Designing a nanobody against a Penicillium retrotransposon gag domain-containing protein

Target sequence, which may be one domain of the protein: MGDVTKEIFVSYTVFKKKLEQTFGDIDAARTAERRLNRLRQTGSASVYAAEFQQIISHLDFDDDTYIWLFERGLKEDVKDELIRVDRPDELHKIIELAVKFDNRLYKRKLQRRELRQGGSR

Starting nanobody (VHH): QVQLVESGGGVVQAGGSLRLSCAASGSISSIPVMAWYRQAPGNVRRLVAAINSARNSINYEDSVRGRFTISRDNAENTVSLQMNSLKPEDTAIYYCNVITYDDRTDDFSFSWGQGTQVTVSS

The site is mostly helical. The target offers hydrophobic side chains at F61, W68 and L69, an acidic stretch at D60, D62 and D64, and polar and charged groups at E33, N37, R40 and R72. The nanobody meets these with all three CDRs and part of its framework. All structures and binding effects here come from computer prediction, not bench experiments.

Numbering is sequential along each chain, with no antibody scheme. Substituted residues are always the binder's, and the partners they touch are the target's. Each round is built on and compared with the best design so far, called the reference.

Round 1 makes N52Y and A54D in CDR2. N52 hydrogen bonds to the backbone of target D64, and A54 rests against W68. Once both substitutions are made, the predicted interaction is severely undermined. No reliable binding arrangement emerges. Tyrosine may be too bulky, or aspartate unwelcome near an acidic surface, but the two effects cannot be separated.

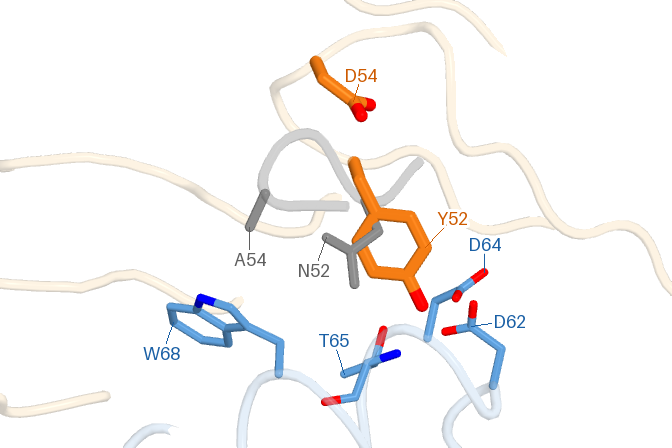
N52Y and A54D laid onto the earlier pose near target D62, D64, T65 and W68, with old side chains gray, new ones orange and target residues blue. These views use one predicted model apiece and draw its polar contacts as dashes; the discussion ignores those that don't recur across predictions.

Round 2 tries D106G in CDR3, where the aspartate makes a salt bridge and a backbone hydrogen bond with target R40. Binding-wise, the variant is predicted to be essentially unchanged. Glycine keeps the backbone bond and binder D107 takes over the salt bridge, which probably covers the loss. The reference stays.

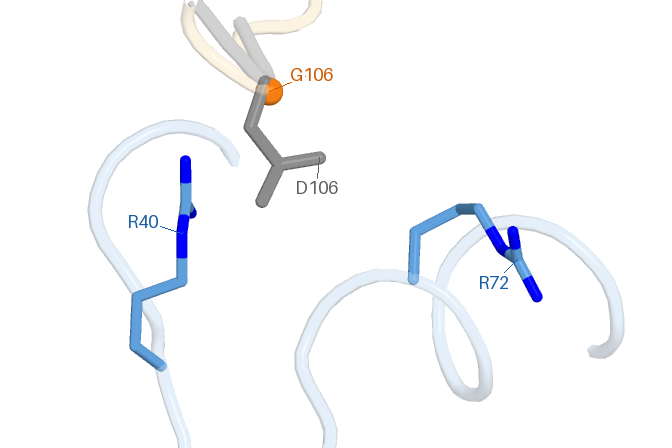
D106G with target R40 and R72.

Round 3 combines S57N in CDR2 with F110I in CDR3. S57 hydrogen bonds to target D64, while F110 lies against E33, F61 and L69. The pair likely disfavors complex formation. N57 still bonds to D64, but I110 reaches only F61. The nanobody shifts, gaining some packing elsewhere while binder Y37 and N52 lose their hydrogen bonds to the target backbone. Losing the broad aromatic ring is a plausible cause, though it is not isolated.

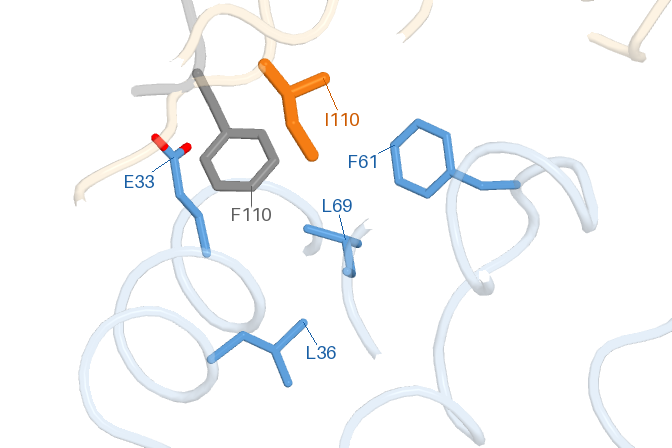
F110I with target E33, L36, F61 and L69.

Round 4 tests N52M alone, replacing the asparagine that bonds to the backbone of target D64. With this substitution, the modelled interaction is undermined. Methionine packs against D64 and W68 but cannot make that bond, and binder I99 loses touch with F61. A compact polar side chain seems to suit this spot better than extra hydrophobic surface.

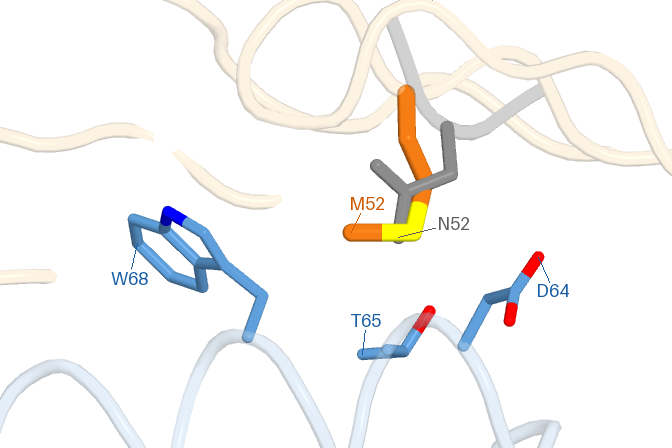
N52M with target D64, T65 and W68.

Round 5 brings N59T in CDR2, plus Y101L and F108I in CDR3. N59 hydrogen bonds to target D62 and D64. Y101 contacts W68 and bonds to R72, and F108 touches N37, W68, L69 and R72. Predicted binding is improved, and this variant becomes the reference. T59 only grazes the aspartates, L101 has no consistent partner, and I108 keeps a backbone bond to N37 and packing against N37 and R72. Smaller side chains might let the loops settle more easily, but the thinner contacts do not explain the gain, and no single substitution can be credited.

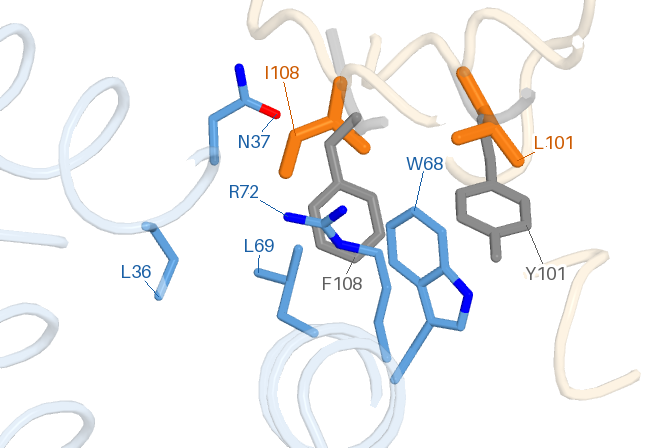
F108I and Y101L with target L36, N37, W68, L69 and R72.

Round 6 makes P32S and V33R in CDR1 and T105P in CDR3. P32 and V33 both touch target W68, while T105 has no lasting contact. Together they likely leave complex formation unaffected, so none is kept. S32 still meets W68 and P105 stays free. R33 forms a salt bridge with D62, bonds to T65 and packs against F61. These additions look useful, and the contacts do not show why the combination gains nothing.

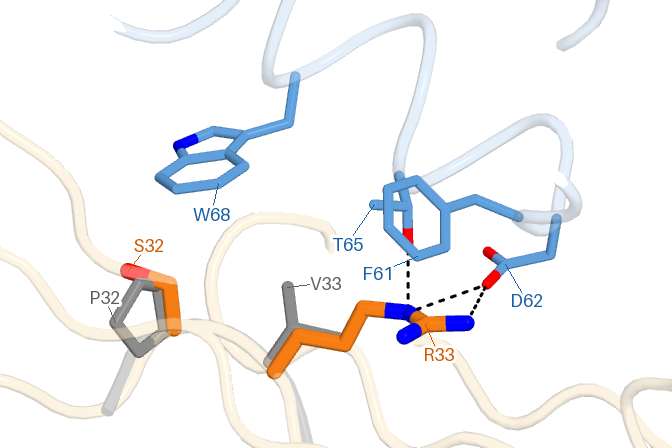
V33R and P32S with target F61, D62, T65 and W68.

Round 7 pairs V33I with D107G. V33 sits against target W68, and D107 in CDR3 only brushes N37. Once these are made, the predicted interaction is preserved as in the reference, which stays. I33 adds packing against T65, while G107 skims N37, R40 and R72. A little more hydrophobic bulk at 33 and a missing side chain at 107 both appear tolerable.

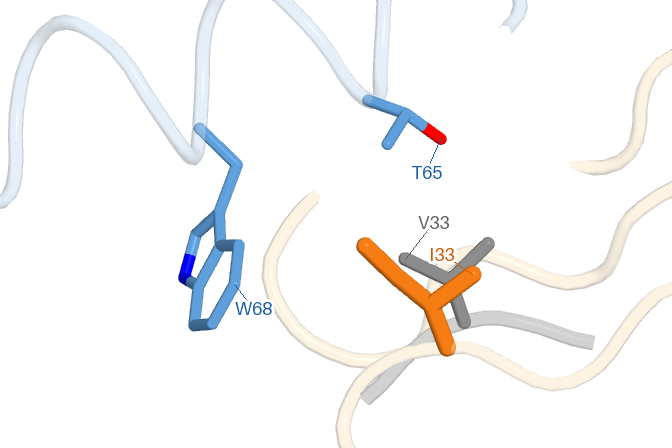
V33I with target T65 and W68.

Round 8 tries I99Y in CDR3, where isoleucine nestles against target F61 and W68. In predicted binding, the variant is drastically impaired, and the model cannot place it with confidence. The space by those two rings probably fits a branched aliphatic group but not a longer, rigid ring with a hydroxyl.

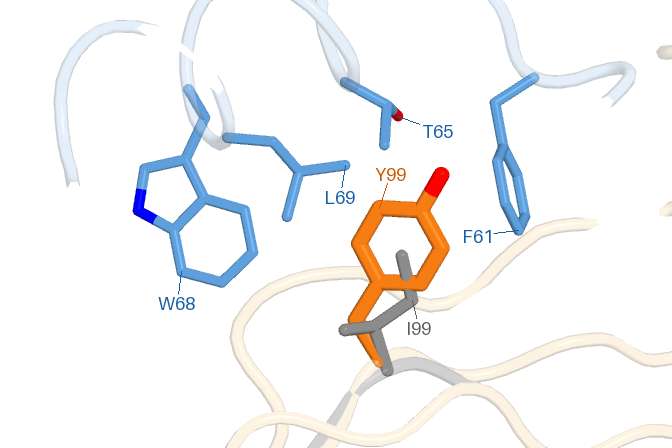
I99Y laid onto the earlier pose near target F61, T65, W68 and L69.

Round 9 tests T59Y, at a threonine in only faint contact with target D62 and D64. This likely disfavors complex formation strongly, and no dependable complex is found. Since the smaller asparagine and threonine both fit, crowding is a reasonable explanation. Light contact need not mean spare room.

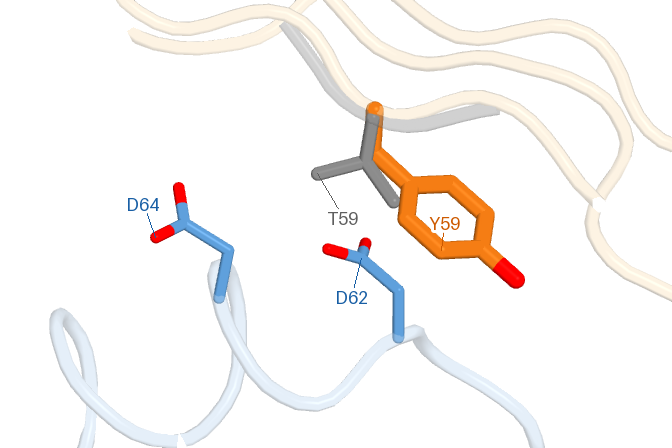
T59Y laid onto the earlier pose near target D62 and D64.

Round 10 returns to D106G. In the current reference, D106 forms salt bridges with target R40 and R72, plus a backbone bond to R72. With glycine in place, the computed interaction is preserved, and the reference stays. The backbone bond survives, and binder I108 gains contact with W68. These salt bridges seem to add little, perhaps because water competes well for such charged groups.

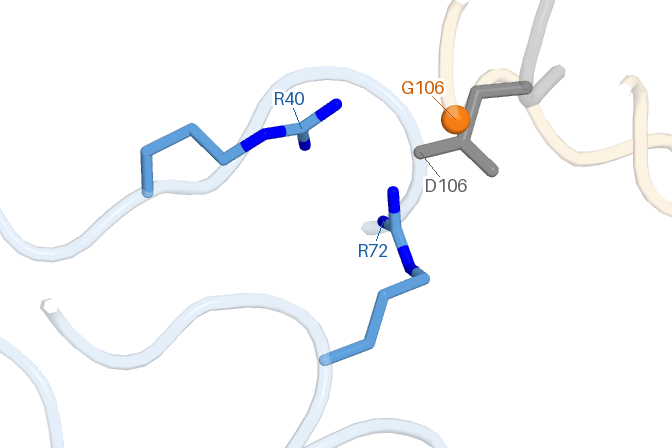
D106G with target R40 and R72.

Round 11 combines S57N, I99Y and F110K. S57 bonds to target D64, I99 touches F61 and W68, and F110 covers E33, F61 and L69. Binding-wise, the variant is predicted to be heavily impaired, with no trustworthy placement. I99Y does this by itself, so little can be learned about the other two, although lysine would put a charge against hydrophobic side chains.

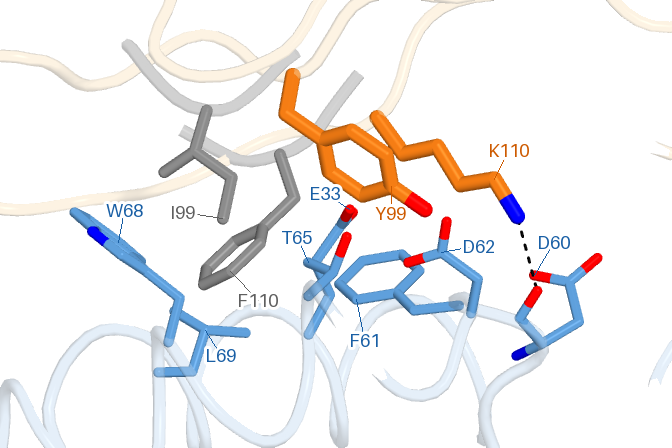
F110K and I99Y with target E33, D60, F61, D62, T65, W68 and L69.

Round 12 makes T59R and F110N. T59 lies at the edge of target D62 and D64, and F110 rests on E33, F61 and L69. The pair likely works strongly against complex formation, and the model settles on no clear arrangement. Arginine could be too long despite its complementary charge, and asparagine gives up the ring's hydrophobic surface. Either could be responsible.

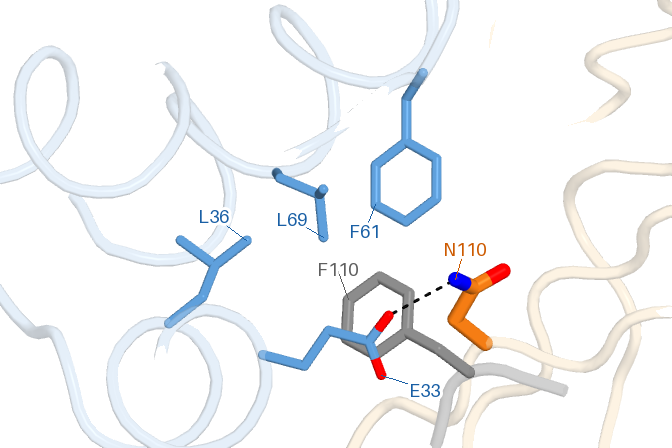
F110N with target E33, L36, F61 and L69.

Round 13 tries T59Y, D107N and I108T. T59 grazes target D62 and D64, D107 grazes N37, and I108 packs against N37 and R72 with a backbone bond to N37. Once all three are made, the predicted interaction is badly undermined and the binding position is uncertain. T59Y alone is enough for that, so the CDR3 substitutions cannot be judged.

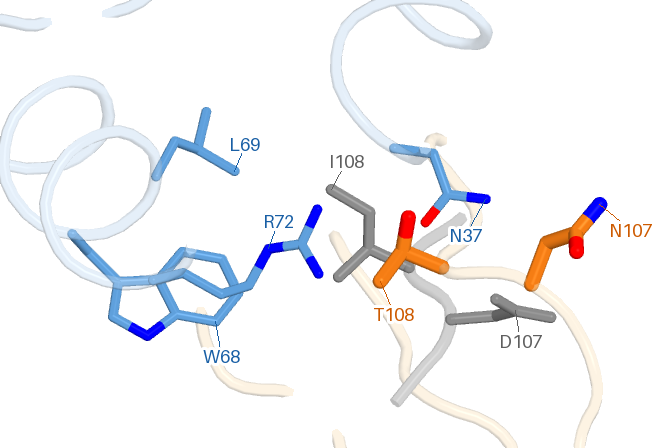
I108T and D107N laid onto the earlier pose near target N37, W68, L69 and R72.

Round 14 tests V33R alone, replacing the valine against target W68. Modelled binding is improved, making this the new reference. R33 forms a salt bridge with D62, hydrogen bonds to T65 and packs against F61 and T65. Binder N52 switches its bond from the D64 backbone to T65. Arginine probably suits this boundary because its hydrocarbon stem can lie on hydrophobic surface while its charged tip reaches the acidic loop. Why the same contacts bring no gain in round 6 is unclear.

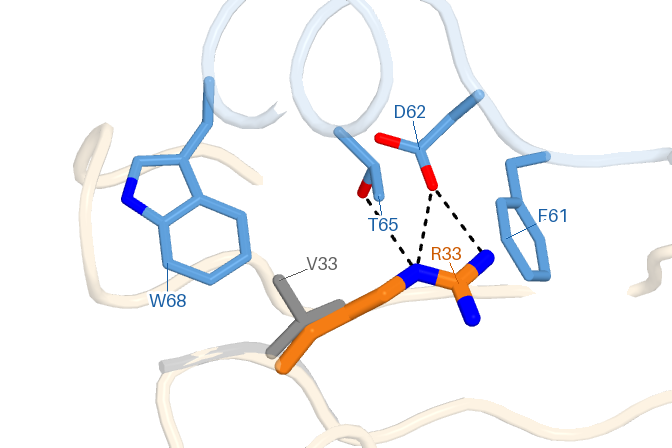
V33R with target F61, D62, T65 and W68.

Round 15 isolates T105P, at a residue with no persistent target partner. It likely leaves complex formation unaffected and is not kept. Proline finds no partner either, while binder D106 trades its R72 salt bridge for a backbone bond to R40. This part of CDR3 seems to accommodate small rearrangements.

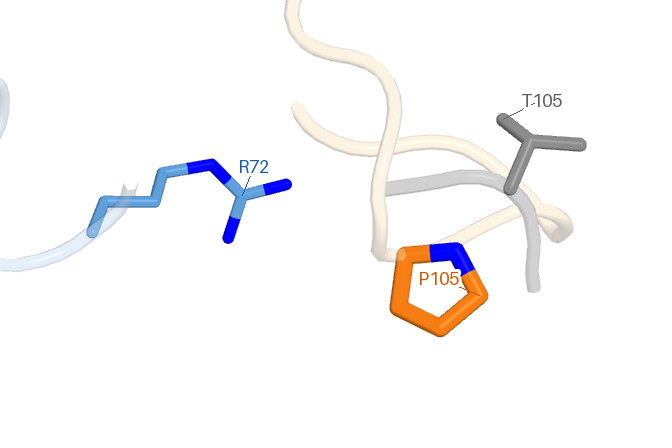
T105P with target R72.

Round 16 brings S57H, D107Y and I108V. S57 bonds to target D64, D107 lightly touches N37 and R72, and I108 packs against both. With these substitutions, the predicted interaction is undermined. H57 keeps the D64 bond, Y107 lies against E33 and N37, and V108 packs against W68 and R72. Elsewhere, binder L47 loses its backbone bond to D60, N52 its bond to T65, and A54 its contact with W68. The new CDR3 packing may come at the expense of these contacts, though no one substitution can be blamed.

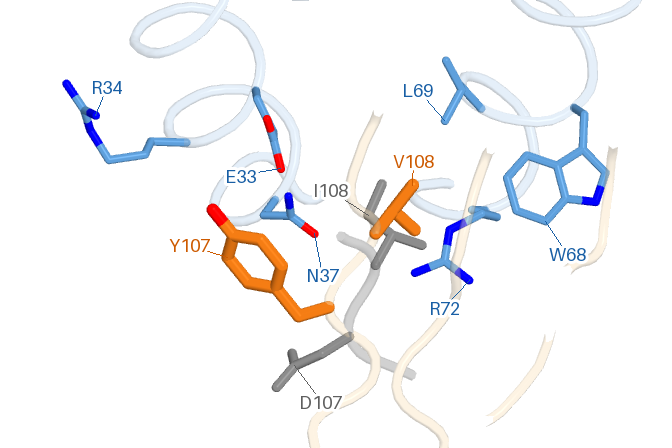
I108V and D107Y with target E33, R34, N37, W68, L69 and R72.

Round 17 makes A54R and S57Q. A54 touches target W68, and S57 bonds to D64. Binding-wise, the variant is expected to be about unchanged, so the reference stays. R54 packs against W68 while binder R55 loses that contact, and Q57 touches D64 without a hydrogen bond. This looks like an even trade, and suggests the bond from position 57 is dispensable here.

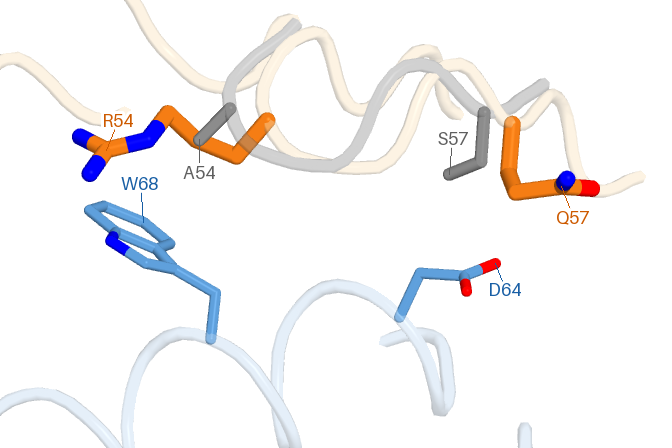
S57Q and A54R with target D64 and W68.

Round 18 pairs I31L with P32S in CDR1. I31 has no regular contact, and P32 leans on target W68. The pair likely favors complex formation and becomes the reference. L31 and S32 only brush W68, but binder R33 and L101 now pack against it and I99 meets F61. Binder R33 and Y37 lose contact with F61, and D106 loses its R72 salt bridge. Removing proline may let CDR1 relax around W68, but P32S is also in the neutral round 6, and neither substitution is tested alone.

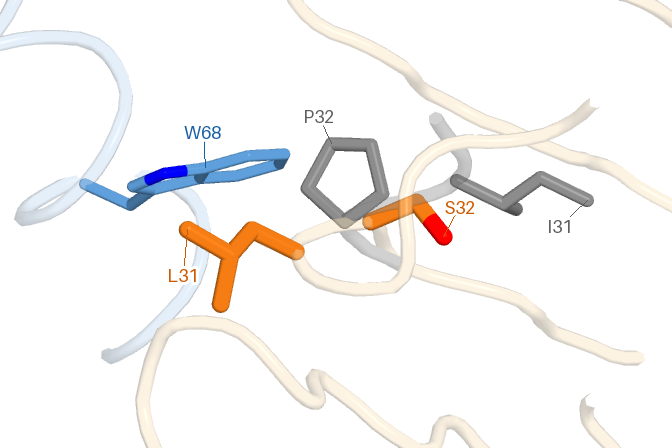
P32S and I31L with target W68.

This last reference is the best design overall. It carries I31L, P32S, V33R, N59T, Y101L and F108I, has a confidently modelled interface, and is predicted to bind far better than the start.

Final sequence: QVQLVESGGGVVQAGGSLRLSCAASGSISSLSRMAWYRQAPGNVRRLVAAINSARNSITYEDSVRGRFTISRDNAENTVSLQMNSLKPEDTAIYYCNVITLDDRTDDISFSWGQGTQVTVSS

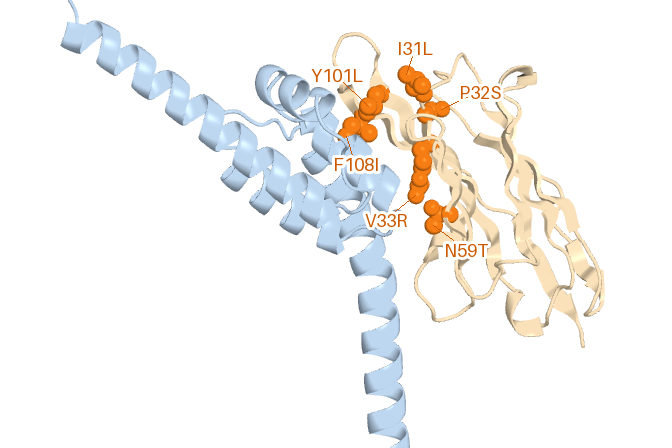
The final complex, with the target pale blue, the binder pale orange and side chains that differ from the start as orange spheres.

For this target, the predictions favor a binder that covers F61, W68 and L69 with modestly sized hydrophobic side chains: isoleucine at 99, with leucine at 101 and isoleucine at 108 supported as part of a group. Phenylalanine at 110 looks worth keeping, although it is only ever replaced alongside other substitutions. At the acidic stretch, they favor arginine at 33 reaching target D62 and T65, a compact hydrogen bonder such as asparagine at 52, and a small residue at 59. Binder R55 pairs with target D64, and framework Y37 and L47 bond to D60, though these three are untested.

Positions 105 to 107 appear more forgiving, and the salt bridges from 106 seem optional. The predictions argue most clearly against tyrosine at 59 or 99 and methionine at 52, and they caution against new packing that costs the hydrogen bonds along target D60 to T65.